Mutating a nanobody against a DUF2508 protein

Our target is a DUF2508 domain-containing protein from Eubacteriales, or possibly one domain of it. The site lies on helices, where hydrophobic side chains sit among charged and polar ones.

The target sequence: MDYLAWGEEYLLEADRLRARVRLLRCQAASFAEGSEADKLEERAQLLYSMYLDCLHVGNHLMRCGRLR

The starting binder, a nanobody: EVQLVESGGGLVQPGGSLRLSCAASGYTVSSRPHGWYRQAPGKGREFVAAIGWLGGTNYADSVKGRFTISRDNSKNTVYLQMNSLRAEDTAVYYCAALDPSRDYTLYWGQGTQVTVSS

Predicted structure:
Amino acid sequence: MDYLAWGEEYLLEADRLRARVRLLRCQAASFAEGSEADKLEERAQLLYSMYLDCLHVGNHLMRCGRLR
Amino acid sequence: EVQLVESGGGLVQPGGSLRLSCAASGYTVSSRPHGWYRQAPGKGREFVAAIGWLGGTNYADSVKGRFTISRDNSKNTVYLQMNSLRAEDTAVYYCAALDPSRDYTLYWGQGTQVTVSS
């Protein structure tokens, strides 16, 4: 598996994670302030860290692949 | 079974340092993201820091430059190094782990008290 193929897999996973974070935050907004909204936001915060990981690693691998 | 046990809290003077530990069992810490949250009396629980499954870190603005999240895979433990502590850092600190295989459910420790007072 080359760097560009690895990078693309991480960037696809980042897109899925970003979509999931947006969904959780949208669901949280449908509740008034309270424990249900807080629980969803707490999940979204850690899921956002997974997104950032995949985005950072994916972008790095894409740079490595483009440099030959 | 998944368990998280926090330790290392205590009473410290402003400007002091503490290192919190979150010992995990039932899974490998490198397989999941972890976070530290804190709850001051009469307030909601707030995000402090996170470490991703690939090792990336991020922090709440209020703790950037003072707190460092890390992990030691050989001890299956996540850490929070807290330096330059302030009275506003007084809270119960909770470790959490996210399980992507269980609909992104969070597992929580029981918390450890940090008190910053002169």
């Amino acid at each position: 598996m080359d760097y560009l193929a690895w990078g693309e897999e991480y960037l696809l996973e980042a897109d899925r994670l970003r979509a999931r974070v947006r969904l959780l935050r949208c669901q949280a907004a449908s509740f008034a302030e309270g424990s249900e909204a807080d629980k969803l936001e707490e999940r979204a915060q850690l899921l956002y860290s997974m997104y950032l990981d995949c985005l950072h690693v994916g972008n790095h691998l894409m740079r490595c692949g483009r440099l030959r | 079974e998944v368990q998280l046990v926090e330790s290392g809290g205590g009473l410290v003077q402003p400007g002091g340092s503490l290192r919190l530990s979150c010992a995990a069992s039932g899974y490998t810490v490198s397989s999941r993201p972890h976070g530290w949250y804190r709850q001051a009396p009469g307030k909601g629980r707030e995000f402090v820091a996170a470490i991703g499954w690939l090792g990336g870190t991020n922090y709440a603005d209020s703790v950037k430059g003072r707190f460092t999240i890390s992990r030691d895979n050989s001890k299956n433990t996540v850490y929070l190094q807290m330096n330059s502590l302030r009275a506003e850092d007084t809270a119960v600190y909770y470790c959490a782990a996210l399980d992507p295989s269980r609909d992104y459910t969070l597992y929580w420790g029981q918390g450890t008290q940090v008190t910053v007072s002169s």

Every structure and outcome here comes from computation, with no assay behind it. Numbering runs sequentially along each chain and follows no antibody scheme. Each mutant is made from, and compared with, the best binder design so far, which we call the template.

1. Binder Leu54, in CDR2, rests against target Tyr10, Asp53 and Val57, and its backbone hydrogen-bonds to that aspartate. What is leucine 54 to proline likely to do to binding? Likely diminish it. The mutant cannot be placed on the target with confidence. Proline lacks an amide hydrogen and restricts the backbone, so it may disrupt that bond.

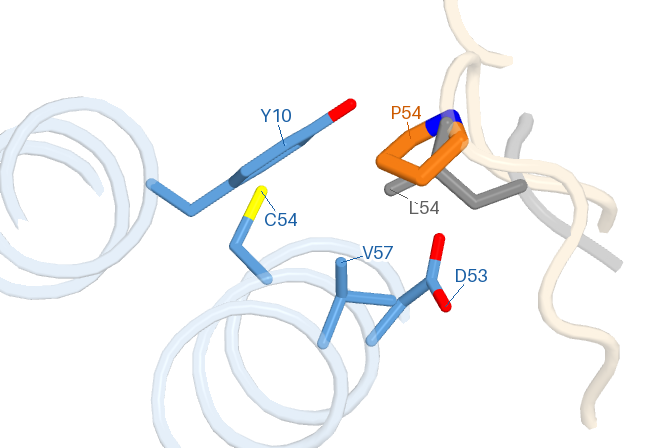
Leucine 54 to proline, with the old side chain gray, the new one orange, and target Tyr10, Asp53 and Val57 blue. In every panel, a dashed line is a polar contact in that particular model; the text follows the consensus of the predictions, so the two can differ.

2. Binder Tyr104, in CDR3, lies against target Arg20 and Leu47. Can you predict how tyrosine 104 to phenylalanine affects complex formation? It is predicted to be about unchanged, and the template stays. Phenylalanine keeps both contacts, suggesting that the ring does the work in this template.

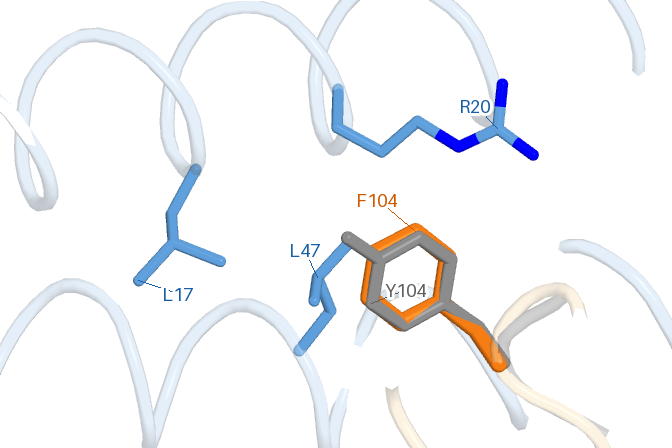
Tyrosine 104 to phenylalanine, beside target Leu17, Arg20 and Leu47.

3. Say we make two CDR1 mutations, proline 33 to valine and histidine 34 to asparagine. The proline contacts target Met50, while the histidine grazes Leu46. Gain, loss, or no real change? A predicted loss, with no dependable model of the complex. Branched valine may fit poorly, but we cannot separate the two mutations.

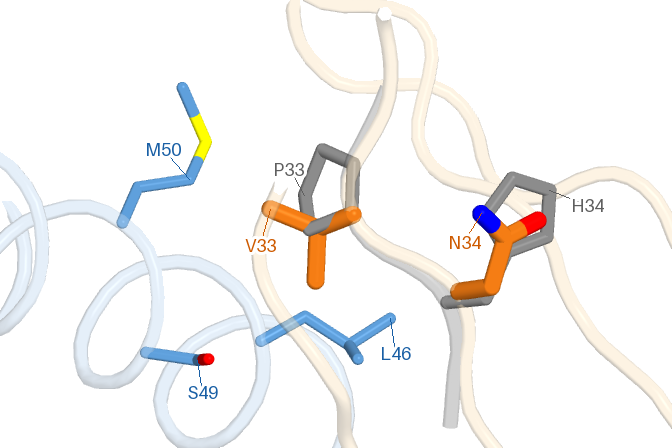
Proline 33 to valine and histidine 34 to asparagine, near target Leu46, Ser49 and Met50.

4. Glycine 52 to glutamine alters a CDR2 residue that just brushes target Ser49 and Asp53. Would dropping it from the panel mean missing a better binder? No, predicted binding declines, and the pose is uncertain. There may be little room here for a side chain.

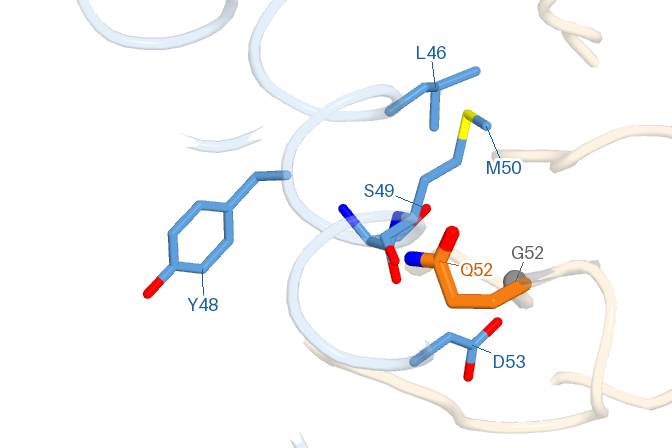
Glycine 52 to glutamine, laid onto the template's pose near target Ser49, Met50 and Asp53.

5. Binder Trp53, in CDR2, covers target Met50, Asp53 and Cys54, with a backbone hydrogen bond to the aspartate. What is tryptophan 53 to phenylalanine likely to do to binding? Likely weaken it. We have no trustworthy contacts to inspect, but being aromatic is apparently not enough here.

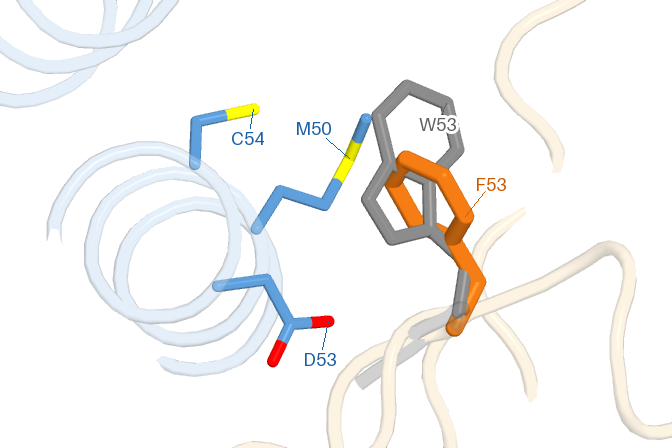
Tryptophan 53 to phenylalanine, beside target Met50, Asp53 and Cys54.

6. Now pair proline 33 to alanine with tryptophan 53 to proline, replacing two residues that both touch target Met50. What do you predict for complex formation? It is predicted to be favoured, and both mutations enter the template. Both new residues contact Met50, as binder Leu98 now does, although position 53 gives up target Asp53 and Cys54. Smaller residues may let the loops settle around the methionine, but neither mutation can take the credit alone.

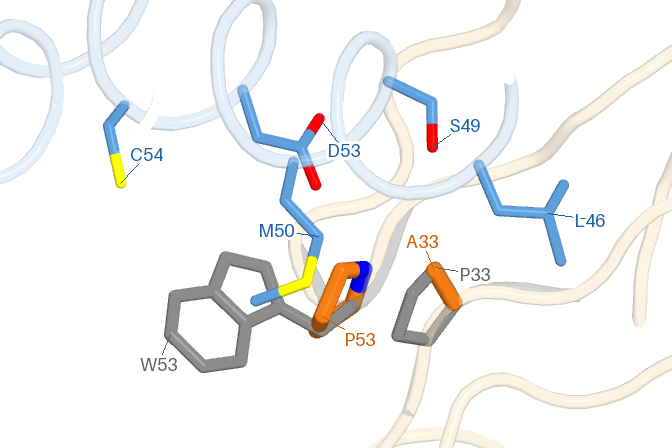
Proline 33 to alanine and tryptophan 53 to proline, near target Leu46, Met50 and Asp53.

7. Binder Gly56, in CDR2, hydrogen-bonds through its backbone to target Asp53, and binder Asp103, in CDR3, forms a salt bridge with target Arg20. Say we engineer glycine 56 to serine and aspartate 103 to glycine: gain, loss, or no real change? A large predicted loss, leaving no reliable pose. The new glycine might loosen CDR3, though this pair alone cannot tell us which mutation is responsible.

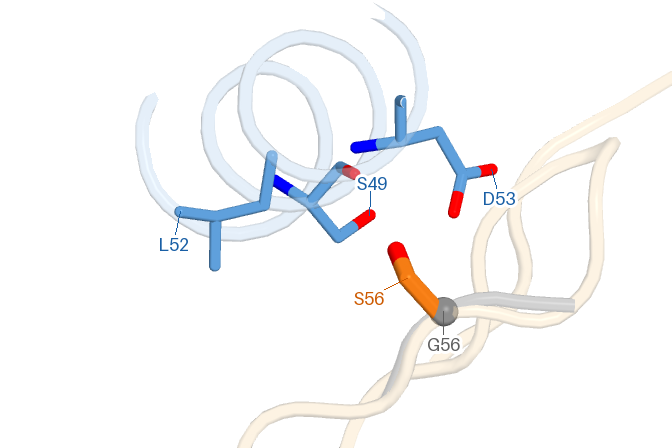
Glycine 56 to serine, laid onto the template's pose near target Ser49, Leu52 and Asp53.

8. Consider leucine 54 to phenylalanine with glycine 56 to aspartate. Both old backbones bond to target Asp53, and the leucine also touches Val57. Would skipping this mutant cost us a better binder? No, predicted binding is about the same, so the template stands. Binder Phe54 reaches target Tyr10, and binder Asp56 hydrogen-bonds to target His56 but sits near the like charge of Asp53. Contacts elsewhere come and go, so gains and penalties plausibly cancel.

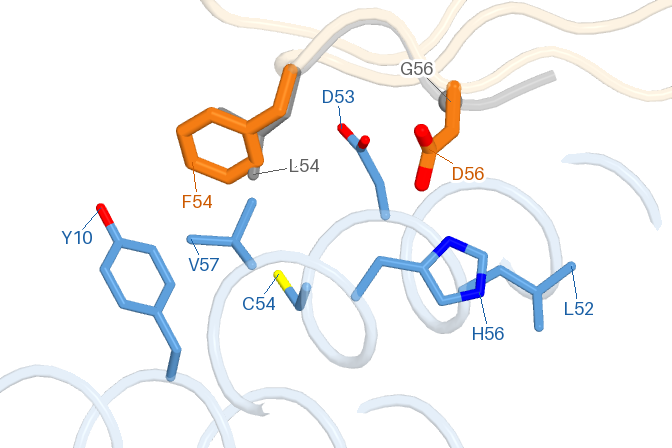
Leucine 54 to phenylalanine and glycine 56 to aspartate, with target Tyr10, Asp53, His56 and Val57.

9. Binder Pro53 sits against target Met50. What is proline 53 to leucine likely to do to binding? Likely reduce it, and the binder's placement becomes doubtful. Leucine is hydrophobic enough to suit methionine, so proline's compact shape or its hold on the backbone may be what counts.

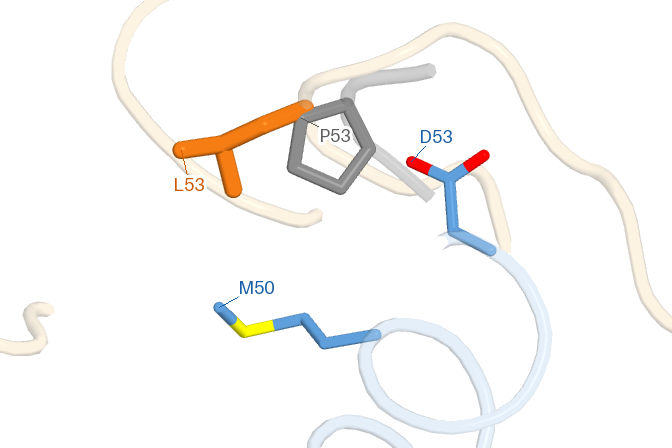
Proline 53 to leucine, beside target Met50 and Asp53.

10. Binder Thr105, in CDR3, has only glancing contact with target Arg43. How would threonine 105 to leucine affect complex formation? The prediction is essentially unaffected, and threonine stays. Leucine does lean on the arginine, but the added contact seems to bring little.

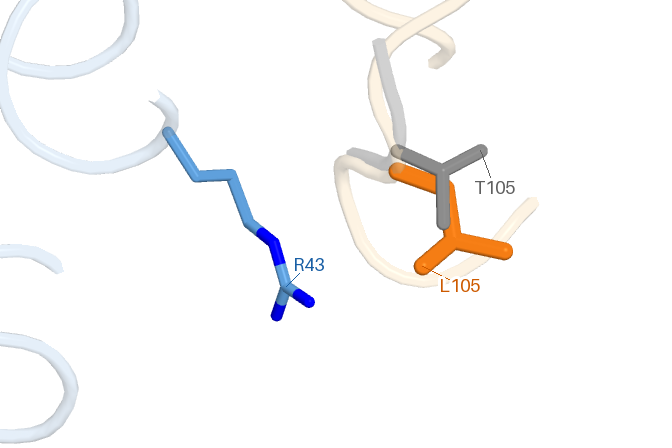
Threonine 105 to leucine, beside target Arg43.

11. Say we introduce glycine 55 to alanine, where CDR2 skims target Asp53. Gain, loss, or no real change? No real change is predicted, so glycine remains. Alanine touches the aspartate just as lightly, its methyl group apparently tolerated but unused.

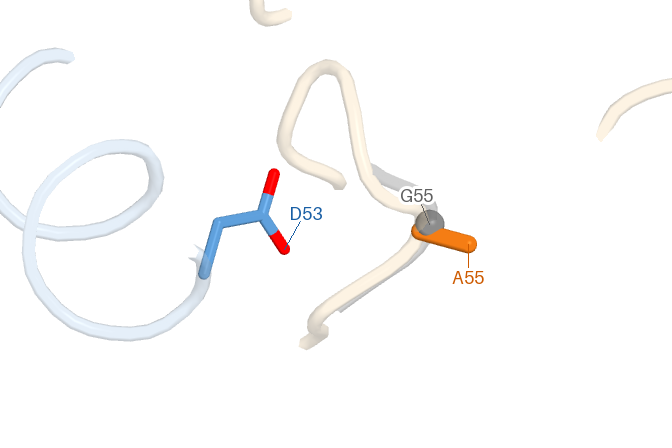
Glycine 55 to alanine, beside target Asp53.

12. Glycine 52 to aspartate returns us to the residue brushing target Ser49 and Asp53. Would leaving it out mean missing a better binder? No, predicted binding falls steeply, and no convincing complex emerges. Crowding could explain both this and the glutamine mutant, with repulsion from target Asp53 perhaps adding to the cost here.

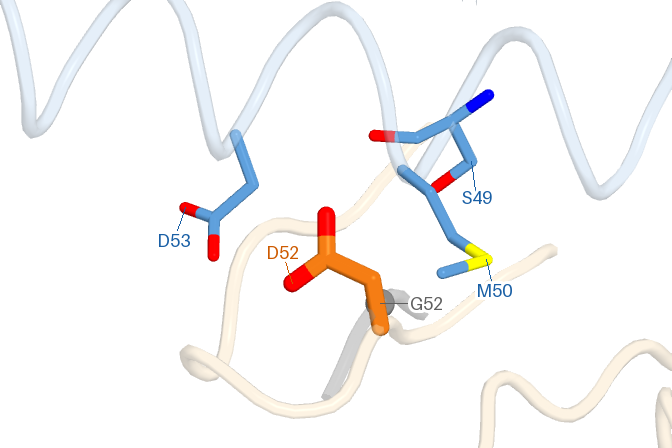
Glycine 52 to aspartate, near target Ser49, Met50 and Asp53.

13. Binder Ala33 touches target Met50, while binder Tyr104 now contacts target Arg20, Leu47 and Met50 and makes a backbone hydrogen bond to Arg43. What are alanine 33 to valine and tyrosine 104 to glutamate likely to do to binding? Likely diminish it greatly. The new contacts are too uncertain to read. Glutamate would put charge on a largely hydrophobic patch, but valine has now appeared in two losing pairs and may contribute.

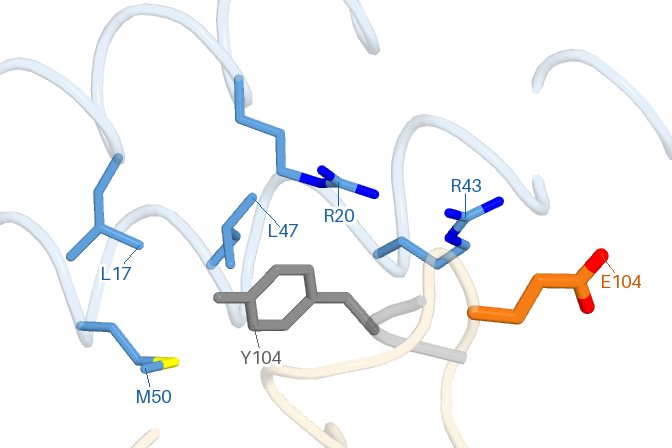
Tyrosine 104 to glutamate, laid onto the template's pose near target Arg20, Arg43, Leu47 and Met50.

14. Binder Asp99, in CDR3, makes no consistent contact with the target. What do you expect aspartate 99 to glycine to do to complex formation? It is predicted to favour it, and the mutation joins the template. Glycine makes no lasting contact either, but binder Tyr104 gains a hydrogen bond to target Arg20 and packing against Arg43, while binder Asp103 loses its salt bridge. The benefit is probably indirect, through a reshaped loop.

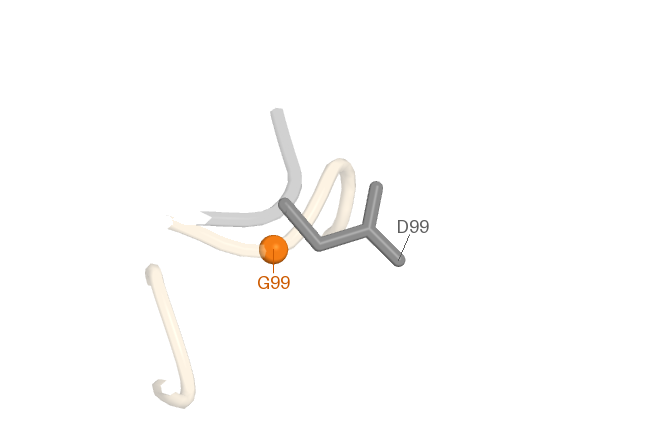
Aspartate 99 to glycine, with no target residue near enough to draw.

15. Binder Leu54 meets target Tyr10, Asp53 and Val57, and binder Leu106, in CDR3, meets target Glu42, Arg43 and Leu46. Say we combine leucine 54 to glycine with leucine 106 to phenylalanine: gain, loss, or neither? A large predicted loss, without a credible pose. One mutation removes a packing side chain and the other may overfill its space, so either could be responsible.

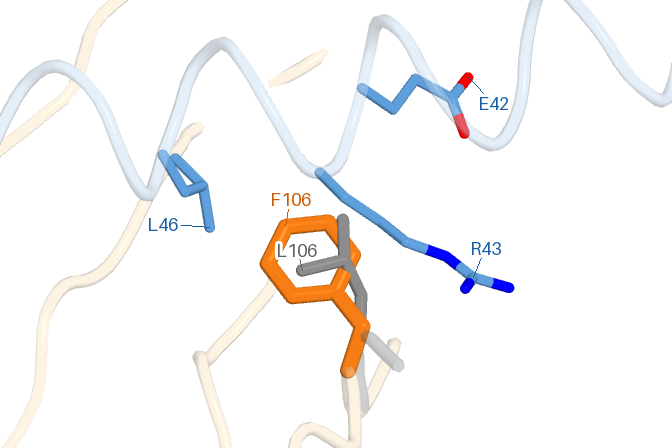
Leucine 106 to phenylalanine, laid onto the template's pose near target Glu42, Arg43 and Leu46.

16. Glycine 35 to leucine changes a CDR1 residue that scarcely reaches target Leu46. Would we miss a better binder by dropping it? No, predicted binding declines sharply, and the arrangement of the complex is unclear. The absence of a side chain may be what leaves room for the target's leucine.

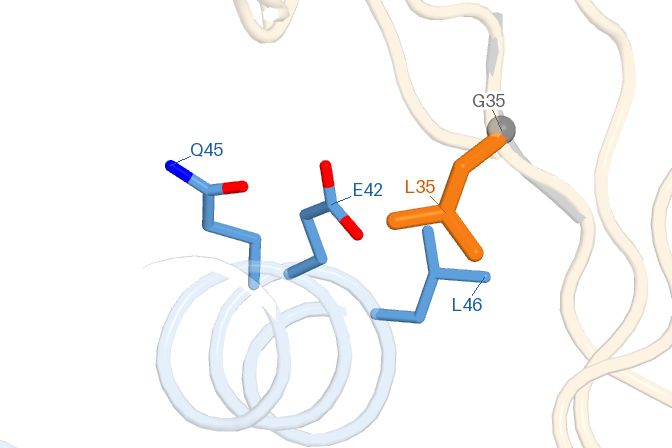
Glycine 35 to leucine, laid onto the template's pose near target Glu42, Gln45 and Leu46.

17. Binder Gly56 offers target Asp53 a backbone hydrogen bond. What is glycine 56 to serine, on its own, likely to do to binding? Likely enhance it, and we carry it forward. Serine keeps that bond, nestles against target Leu52 and Asp53, and adds hydrogen bonds to Asp53 and His56. A small, neutral hydroxyl seems to suit this spot without the repulsion aspartate brings. Suspicion for the seventh mutant's loss therefore shifts toward aspartate 103 to glycine, although the template has changed since.

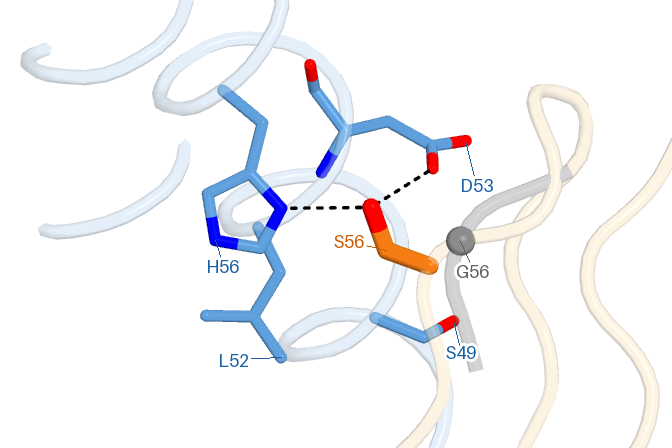
Glycine 56 to serine, beside target Leu52, Asp53 and His56.

18. Binder Gly52 still grazes target Ser49 and Asp53, while binder Tyr104 bonds to target Arg20 and touches Arg43 and Leu47. Can you predict the effect of glycine 52 to phenylalanine with tyrosine 104 to arginine? Complex formation is predicted to be strongly disfavoured, with no pose we can trust. Bulk at position 52 and a positive charge near two target arginines are both plausible causes.

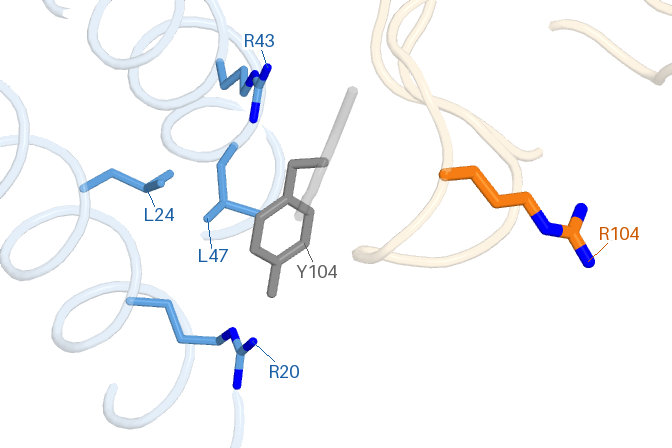
Tyrosine 104 to arginine, laid onto the template's pose near target Arg20, Leu24, Arg43 and Leu47.

19. Say we make isoleucine 51 to glutamine in CDR2 and threonine 105 to glutamine in CDR3, where the old residues lightly touch target Ser49 and Arg43, respectively. Gain, loss, or no real change? No real change is predicted, and neither is kept. Both glutamines remain marginal to the interface, and a new backbone hydrogen bond from binder Gly52 to target Ser49 brings no evident benefit.

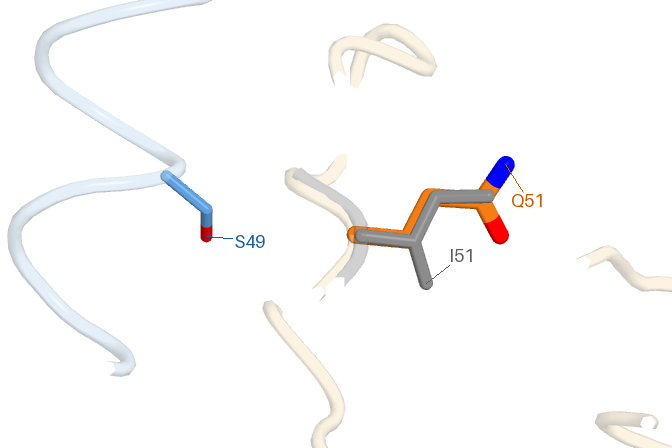
Isoleucine 51 to glutamine, beside target Ser49.

The best design is therefore the seventeenth mutant, carrying proline 33 to alanine, tryptophan 53 to proline, glycine 56 to serine and aspartate 99 to glycine. It is predicted to bind far better than the starting design, and its interface is modelled with confidence.

Its sequence: EVQLVESGGGLVQPGGSLRLSCAASGYTVSSRAHGWYRQAPGKGREFVAAIGPLGSTNYADSVKGRFTISRDNSKNTVYLQMNSLRAEDTAVYYCAALGPSRDYTLYWGQGTQVTVSS

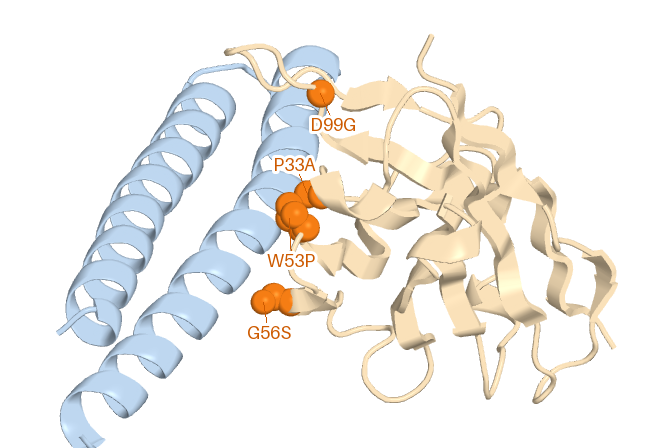
The final complex, with the target pale blue, the binder pale orange and the side chains that differ from the start as orange spheres.

So what does this target want? The predictions favour compact hydrophobic cover for its Leu46, Leu47 and Met50, supplied by binder Ala33, Pro53, Leu98 and Leu106. Around target Asp53, they favour backbone hydrogen bonds from binder positions 54 to 56, with a small, neutral serine at 56 that also reaches target His56. Against target Arg20 and Leu47, they favour an aromatic ring at binder position 104, with glycine at 99 apparently helping to seat it. Framework Tyr37, Arg45 and Trp108 gather around target Glu42, and framework Phe47 meets target Gln45, though no mutant tests these.

The predictions argue against replacing binder Gly35 or Gly52 with larger residues, against proline at 54, and against leucine or phenylalanine at 53. Charge at 104, valine at 33, glycine at 54 or 103 and phenylalanine at 106 are also suspect, though only from paired mutations. Overall, the predictions favour loops that fit closely against these helices, with small residues wherever space appears tight.